The surface this binder covers is a stretch of beta sheet and a neighbouring helix, where hydrophobic side chains lie among charged ones. It belongs to a thioesterase domain-containing protein from the darkling beetles, Tenebrionidae, and may be just one domain of that protein.

Here is the target: MSRKIKDVAGVLKYMRGRTSFDRVLEKVKILSIGDGTCFAELKLEDEHVNSMGVLHSGLATTLVDCISGYALMTKIPNAHVSIDIHFSFTKKILKGDTILIDGWVNKFGKTMAFLEVEMRDKASGETVIKGTHSKYIL

And here is the starting minibinder, 89 residues long: GKFDGFEVTITVLKDRHGKWRAYHYIEIKNDSDIDEELVEEADALVERVNRALESGEISPRLLDIEVDPEDVENPDGVFEEIKRRLRRR

Every structure and binding outcome that follows is a computer prediction, not a measurement. A script chooses the mutations, and each design is compared with its parent, the best design so far.

We begin with Leu13 to Arg and Tyr23 to Gly. The binder's Leu13 rests on the target's Phe39 and Leu100, and its Tyr23 covers the target's Leu31, Ser32 and Phe39. Predicted affinity falls. The arginine pairs with the target's Glu41 but sits near its like-charged Lys122, while the glycine hardly reaches anything. A salt bridge seems poor compensation for lost hydrophobic contact.

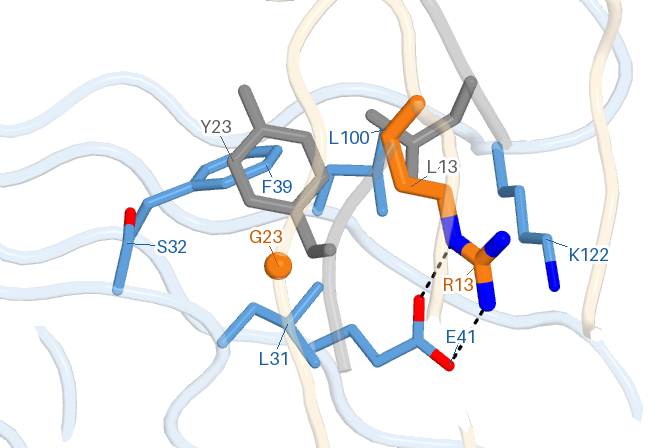
Leu13 to Arg and Tyr23 to Gly near the target's Leu31, Phe39 and Glu41, with old side chains gray, new ones orange and target residues blue. Only one of the repeated predictions is pictured each time, with dashes for its possible hydrogen bonds; only those that persist from model to model count as bonds in the text.

Next come Leu13 to Gly, Lys14 to His, Tyr23 to Phe and Ile28 to Ala. The backbone of Lys14 hydrogen-bonds to the target's Arg120, and Ile28 leans on the target's Arg16. The design underperforms badly in silico, and the model cannot place it reliably. Stripping away the leucine may contribute.

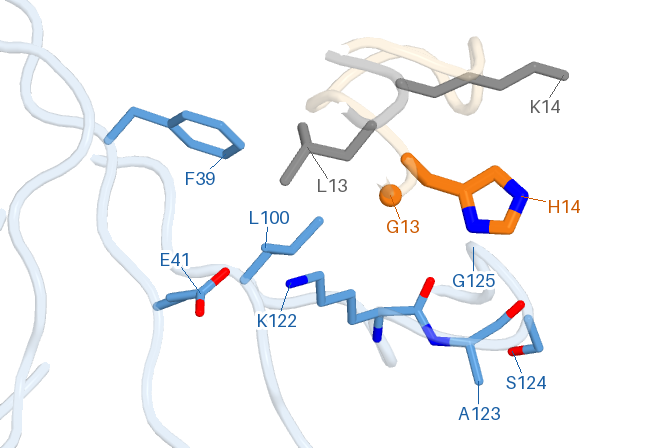
Lys14 to His and Leu13 to Gly near the target's Phe39, Leu100 and Lys122.

Now take Ile28 to Pro and Asn30 to Asp, both beside the target's Arg16, which the asparagine only grazes. Predicted affinity is essentially unchanged, and we keep the parent. Neither new residue holds a contact, so these contacts appear dispensable for now.

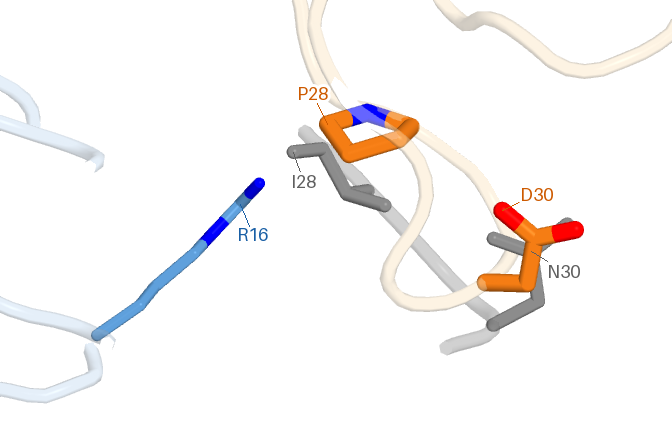
Ile28 to Pro and Asn30 to Asp beside the target's Arg16.

We then combine Leu13 to His, Lys14 to Ala, Asp15 to Glu and Asp31 to Ser. The first three span the strand facing the target's Phe39, Leu100 and Arg120; Asp31 brushes its Arg16. The modelled interaction gets much weaker, with no dependable binding geometry. A polar histidine may suit the hydrophobic patch poorly.

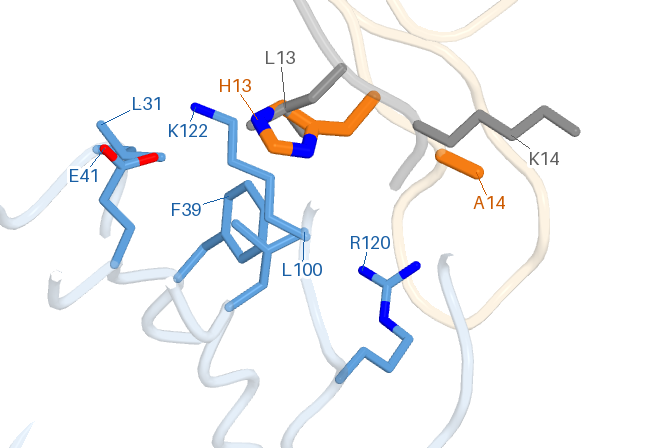
Leu13 to His and Lys14 to Ala near the target's Phe39, Leu100 and Arg120.

Consider Asp15 to Gly with Val39 to Pro. The aspartate's backbone bonds to the target's Arg120, and the valine, in the binder's first helix, skims the target's Ala9. Predicted affinity drops sharply. That bond disappears and the proline makes no lasting contact. Glycine may loosen the strand, and proline may distort the helix.

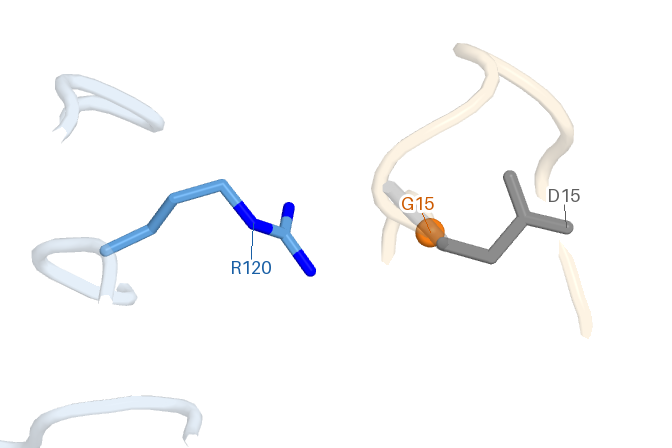
Asp15 to Gly beside the target's Arg120.

The next pair is Tyr25 to Ser and Ile34 to Val. The tyrosine hydrogen-bonds to the target's Lys29 and lies against its Leu31; the isoleucine, in a loop, touches the target's Ala9. This design outperforms the parent in silico and replaces it. The serine still touches Lys29, and the valine meets Ala9, Leu12 and Lys13 on the target's helix. The binder's Glu36 also gains a salt bridge to that Lys13. Smaller side chains may let the binder settle closer, though neither mutation is tested alone.

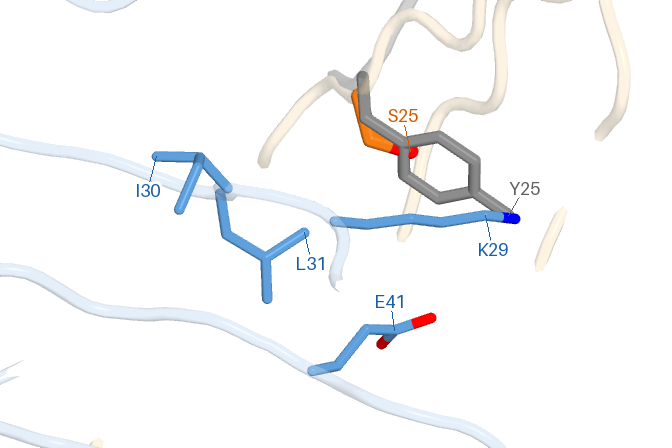
Tyr25 to Ser near the target's Lys29 and Leu31.

On this parent we try Leu13 to Met, Asp15 to Glu, Arg16 to Val and Glu36 to Arg. The first two face the target's Phe39 and Arg120, the binder's Arg16 lies on the target's Asp102 and Trp104, and Glu36 makes that salt bridge. The modelled interaction weakens greatly, leaving the placement uncertain. Repulsion between the new arginine and the target's Lys13 is one possible cause.

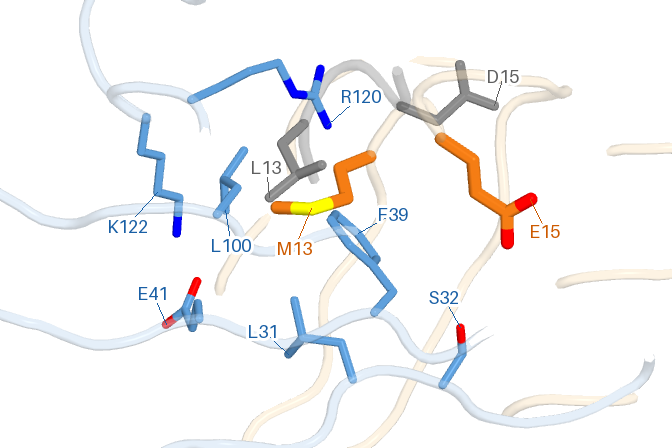
Leu13 to Met and Asp15 to Glu near the target's Phe39, Leu100 and Arg120.

Then come Thr11 to His, Asp15 to Trp, Ser25 to Asp and Ile28 to Lys. Thr11 grazes the target's Glu41 and Lys122, and Asp15 its Arg120; Ser25 touches its Lys29, and Ile28 now bonds through the backbone to its Arg16. Predicted affinity plunges, and no trustworthy complex emerges. Placing lysine beside that arginine may be part of the trouble.

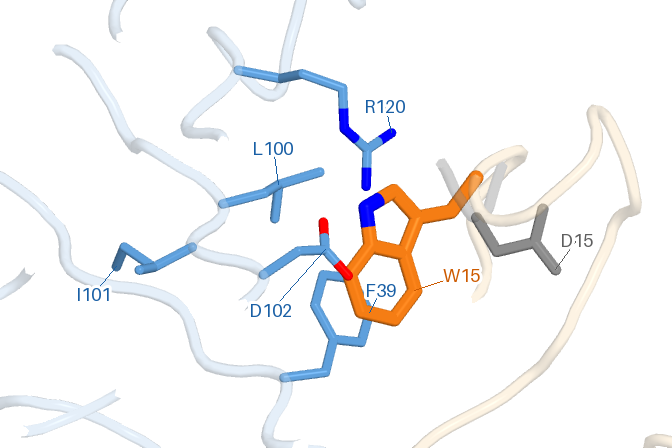
Asp15 to Trp, overlaid on the parent's pose, near the target's Leu100, Asp102 and Arg120.

Leu13 to Tyr and Ile28 to Ser alter the residues resting on the target's Phe39 and Leu100 and on its Arg16. In silico, this design underperforms by a wide margin and docks unreliably. The tyrosine may be too bulky, but the serine could share the blame.

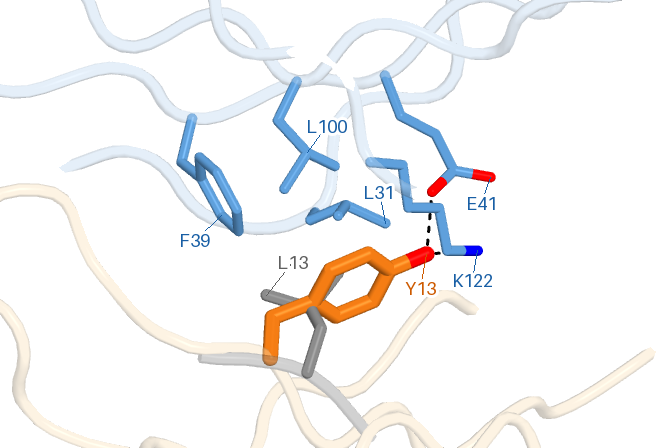
Leu13 to Tyr near the target's Phe39 and Leu100.

What about Leu13 to Ile with Val34 to Arg? The leucine sits on the target's sheet, and the valine against its Ala9, Leu12 and Lys13. The modelled interaction gets weaker. The isoleucine preserves the leucine's contacts, but the arginine scarcely reaches the target's Leu12, and the binder's Ile28 and Asn30 lose backbone bonds to the target's Arg16. A positive charge probably fits poorly against this basic helix.

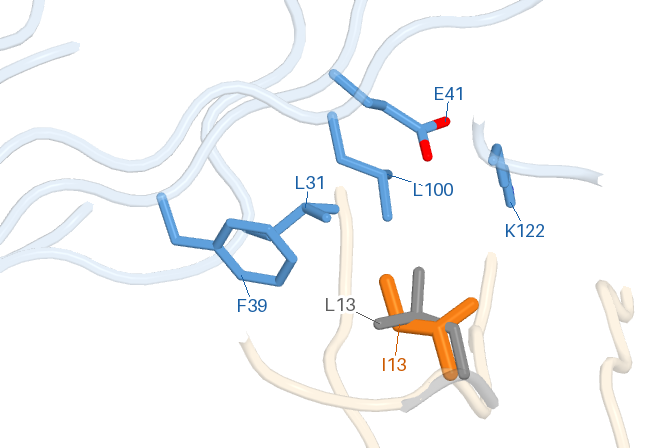
Leu13 to Ile near the target's Phe39 and Leu100.

Now we make Leu13 to Val, Lys14 to Pro, Val39 to Phe and Ile65 to Leu. The first three contact the target's Phe39 and Leu100, its Arg120 and its Ala9, respectively; Ile65 has no steady partner. Predicted affinity rises, and all four mutations pass into a new parent. The new valine touches the target's Phe39 and Lys122, the proline keeps the backbone bond, and Leu65 stays uninvolved. The phenylalanine spreads across the target's Val8, Ala9 and Leu12, a plausible source of the gain, although its effect is not isolated.

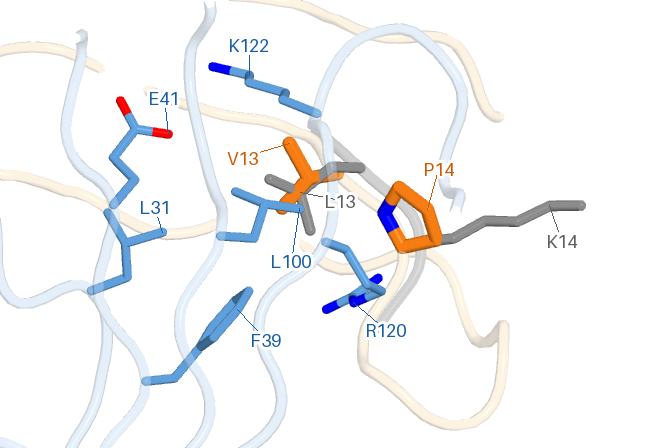
Leu13 to Val and Lys14 to Pro near the target's Phe39, Arg120 and Lys122.

We follow with Val13 to Leu, Asp15 to Asn, Ile28 to Pro and Asp43 to Arg. Val13 touches the target's Phe39 and Lys122, Asp15 and Ile28 make backbone bonds to its Arg120 and Arg16, and Asp43 has no regular contact. Predicted affinity falls steeply. The leucine returns to the target's Leu100 and the asparagine keeps its bond, while the proline loses its own. These modest shifts do not explain so large a drop.

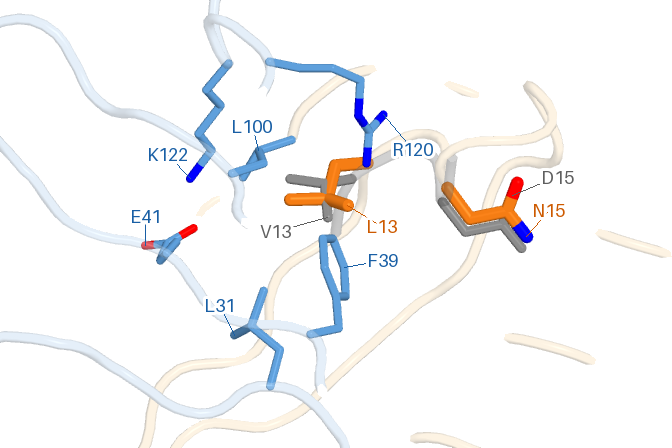
Val13 to Leu and Asp15 to Asn near the target's Phe39, Leu100 and Arg120.

In Ile26 to Trp with Asn30 to Glu, the isoleucine just brushes the target's Leu12, and the asparagine has a backbone bond to its Arg16. The design underperforms in silico. Tryptophan adds no contact, glutamate loses the bond, and the binder's Glu36 loses its salt bridge, suggesting that the loop has shifted.

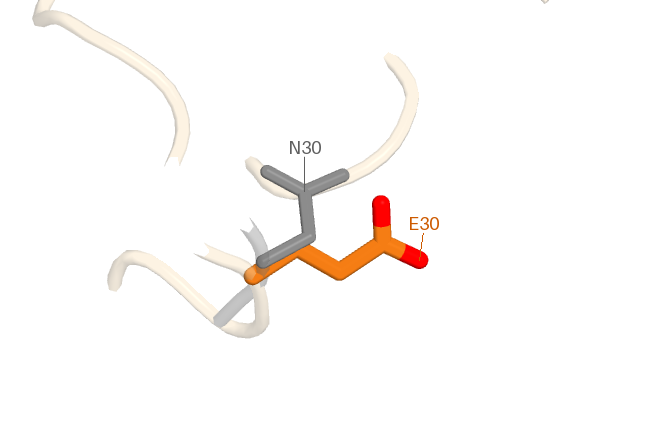
Asn30 to Glu, with no target residue close enough to draw.

Next are Asp31 to Gly and Val34 to Glu. The aspartate lightly touches the target's Arg16, and the valine nestles against its helix. The modelled interaction weakens. The glutamate forms a salt bridge with that arginine, but the backbone bonds from binder positions 28, 30 and 32 vanish. The charge pair may come at the cost of the loop's fit.

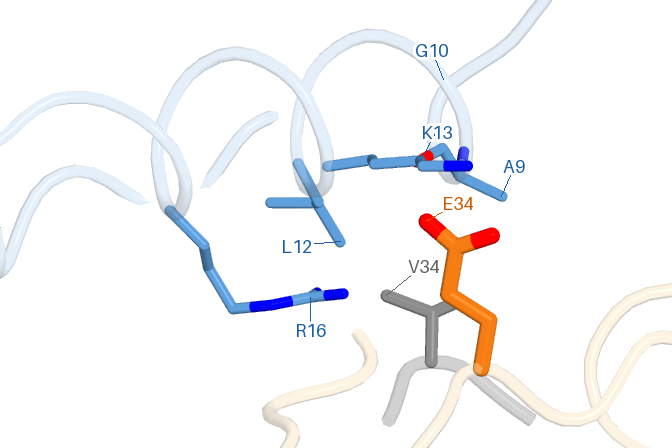
Val34 to Glu near the target's Ala9, Leu12, Lys13 and Arg16.

Tyr23 to Trp and Phe39 to Thr change the binder's rings lying on the target's Leu31, Ser32 and Phe39 and on its Val8, Ala9 and Leu12. Predicted affinity goes down. Tryptophan keeps most of the tyrosine's contacts, whereas threonine holds none, and the binder's Val34 loses part of its grip. The missing phenylalanine looks the likelier cause.

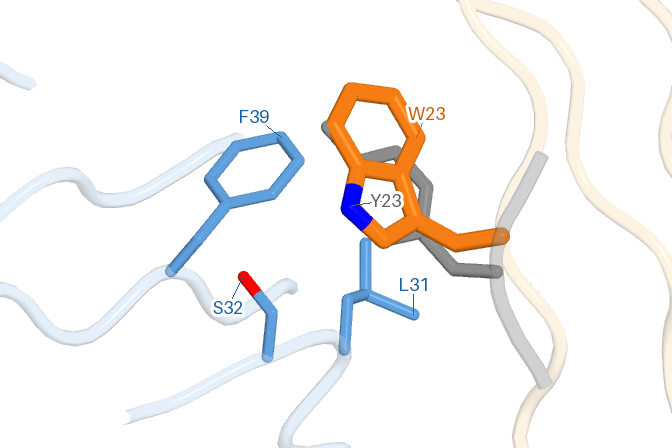
Tyr23 to Trp near the target's Leu31, Ser32 and Phe39.

Now consider Tyr23 to Arg with Asp64 to Thr. The tyrosine covers the target's sheet, and the aspartate pairs with the target's Lys122 while sitting near its like-charged Glu41. The modelled interaction is far weaker, and the binder's position is unresolved. Losing a ring and a salt bridge together could account for it.

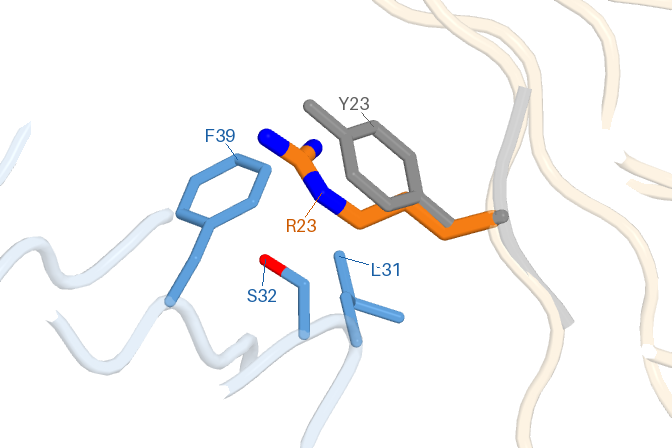
Tyr23 to Arg, overlaid on the parent's pose, near the target's Leu31, Ser32 and Phe39.

We turn to Arg16 to Leu and Phe39 to Arg, binder residues that touch the target's Asp102 and Trp104 and its helix, respectively. This design underperforms severely in silico. The leucine keeps those contacts and adds the target's Glu118 and Arg120, but the new arginine finds no stable partner and the binder's Val34 leaves the helix. Extra contact on the sheet apparently cannot replace that hydrophobic cluster.

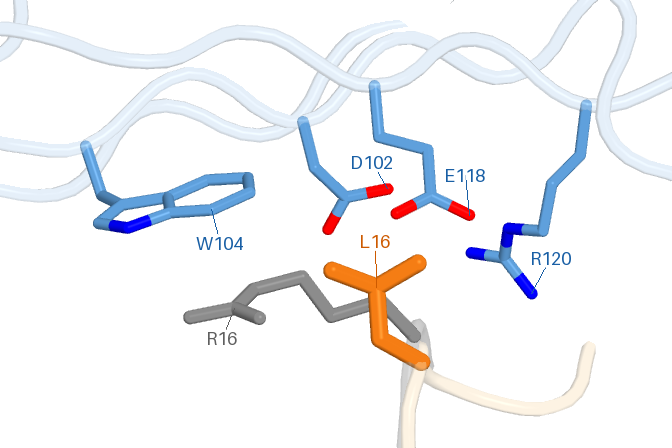
Arg16 to Leu near the target's Asp102, Trp104, Glu118 and Arg120.

Then we have Pro14 to Lys, Ile28 to Pro, Val34 to Ile and Phe39 to Val. The first two make backbone bonds to the target's Arg120 and Arg16; the others cover its helix. Predicted affinity declines. Lysine keeps its bond and the new proline does not. Isoleucine reaches only the target's Leu12, and the new valine has no steady contact, again suggesting that coverage of the helix matters.

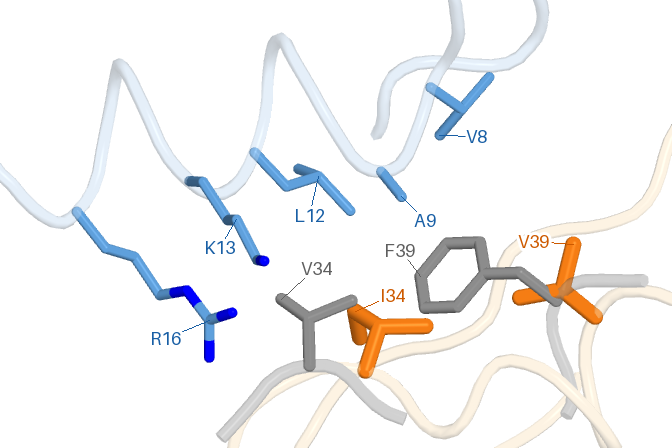
Val34 to Ile and Phe39 to Val near the target's Val8, Ala9 and Leu12.

Take Val13 to Ile, Arg16 to His, Ile28 to Val and Val34 to Pro. These binder residues touch, in order, the target's Phe39, Trp104, Arg16 and Leu12, among others. The modelled interaction becomes much weaker, with no convincing arrangement of the complex. Proline may reshape the loop, but the cause cannot be singled out.

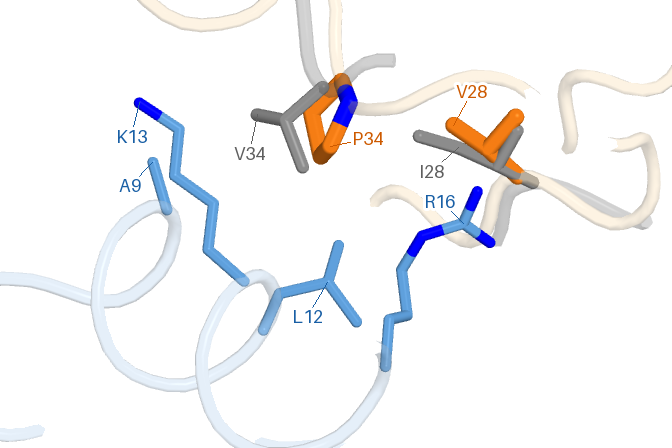
Val34 to Pro and Ile28 to Val, overlaid on the parent's pose, near the target's Leu12, Lys13 and Arg16.

The best design therefore carries Leu13 to Val, Lys14 to Pro, Tyr25 to Ser, Ile34 to Val, Val39 to Phe and Ile65 to Leu. It far outperforms the starting binder in silico, and its interface is modelled with confidence.

Here is its sequence: GKFDGFEVTITVVPDRHGKWRAYHSIEIKNDSDVDEELFEEADALVERVNRALESGEISPRLLDLEVDPEDVENPDGVFEEIKRRLRRR

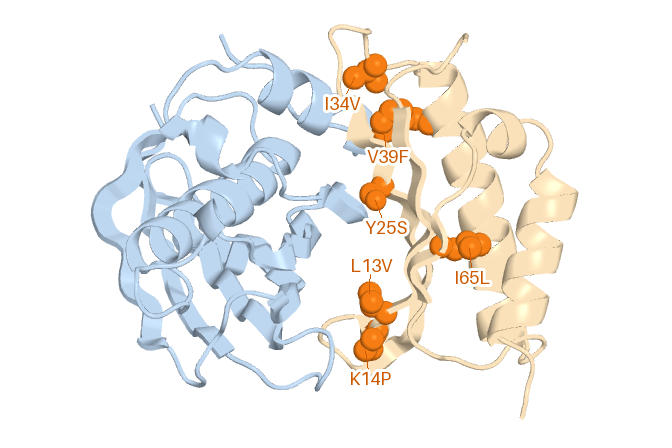
The final complex, with the target pale blue, the binder pale orange and side chains that differ from the start as orange spheres.

So what does this target want? Most mutations come in groups, so single positions are judged by inference. On the target's helix, the predictions favor hydrophobic cover for Val8, Ala9 and Leu12, from a compact valine at binder position 34 and a phenylalanine at 39, with the binder's Glu36 pairing with the target's Lys13. On the sheet, they favor a small aliphatic residue at binder position 13 and a tyrosine at 23 around the target's Phe39, with room for a small serine at 25.

They also favor keeping the binder's Arg16 against the target's Trp104, its Asp64 near the target's Lys122, and the backbone bonds from positions 14 and 15 to the target's Arg120 and from 28, 30 and 32 to the target's Arg16. The things to avoid, by these predictions, are charge at binder positions 13, 23, 34 or 39, rings at 13, and trading a close hydrophobic fit for a new salt bridge.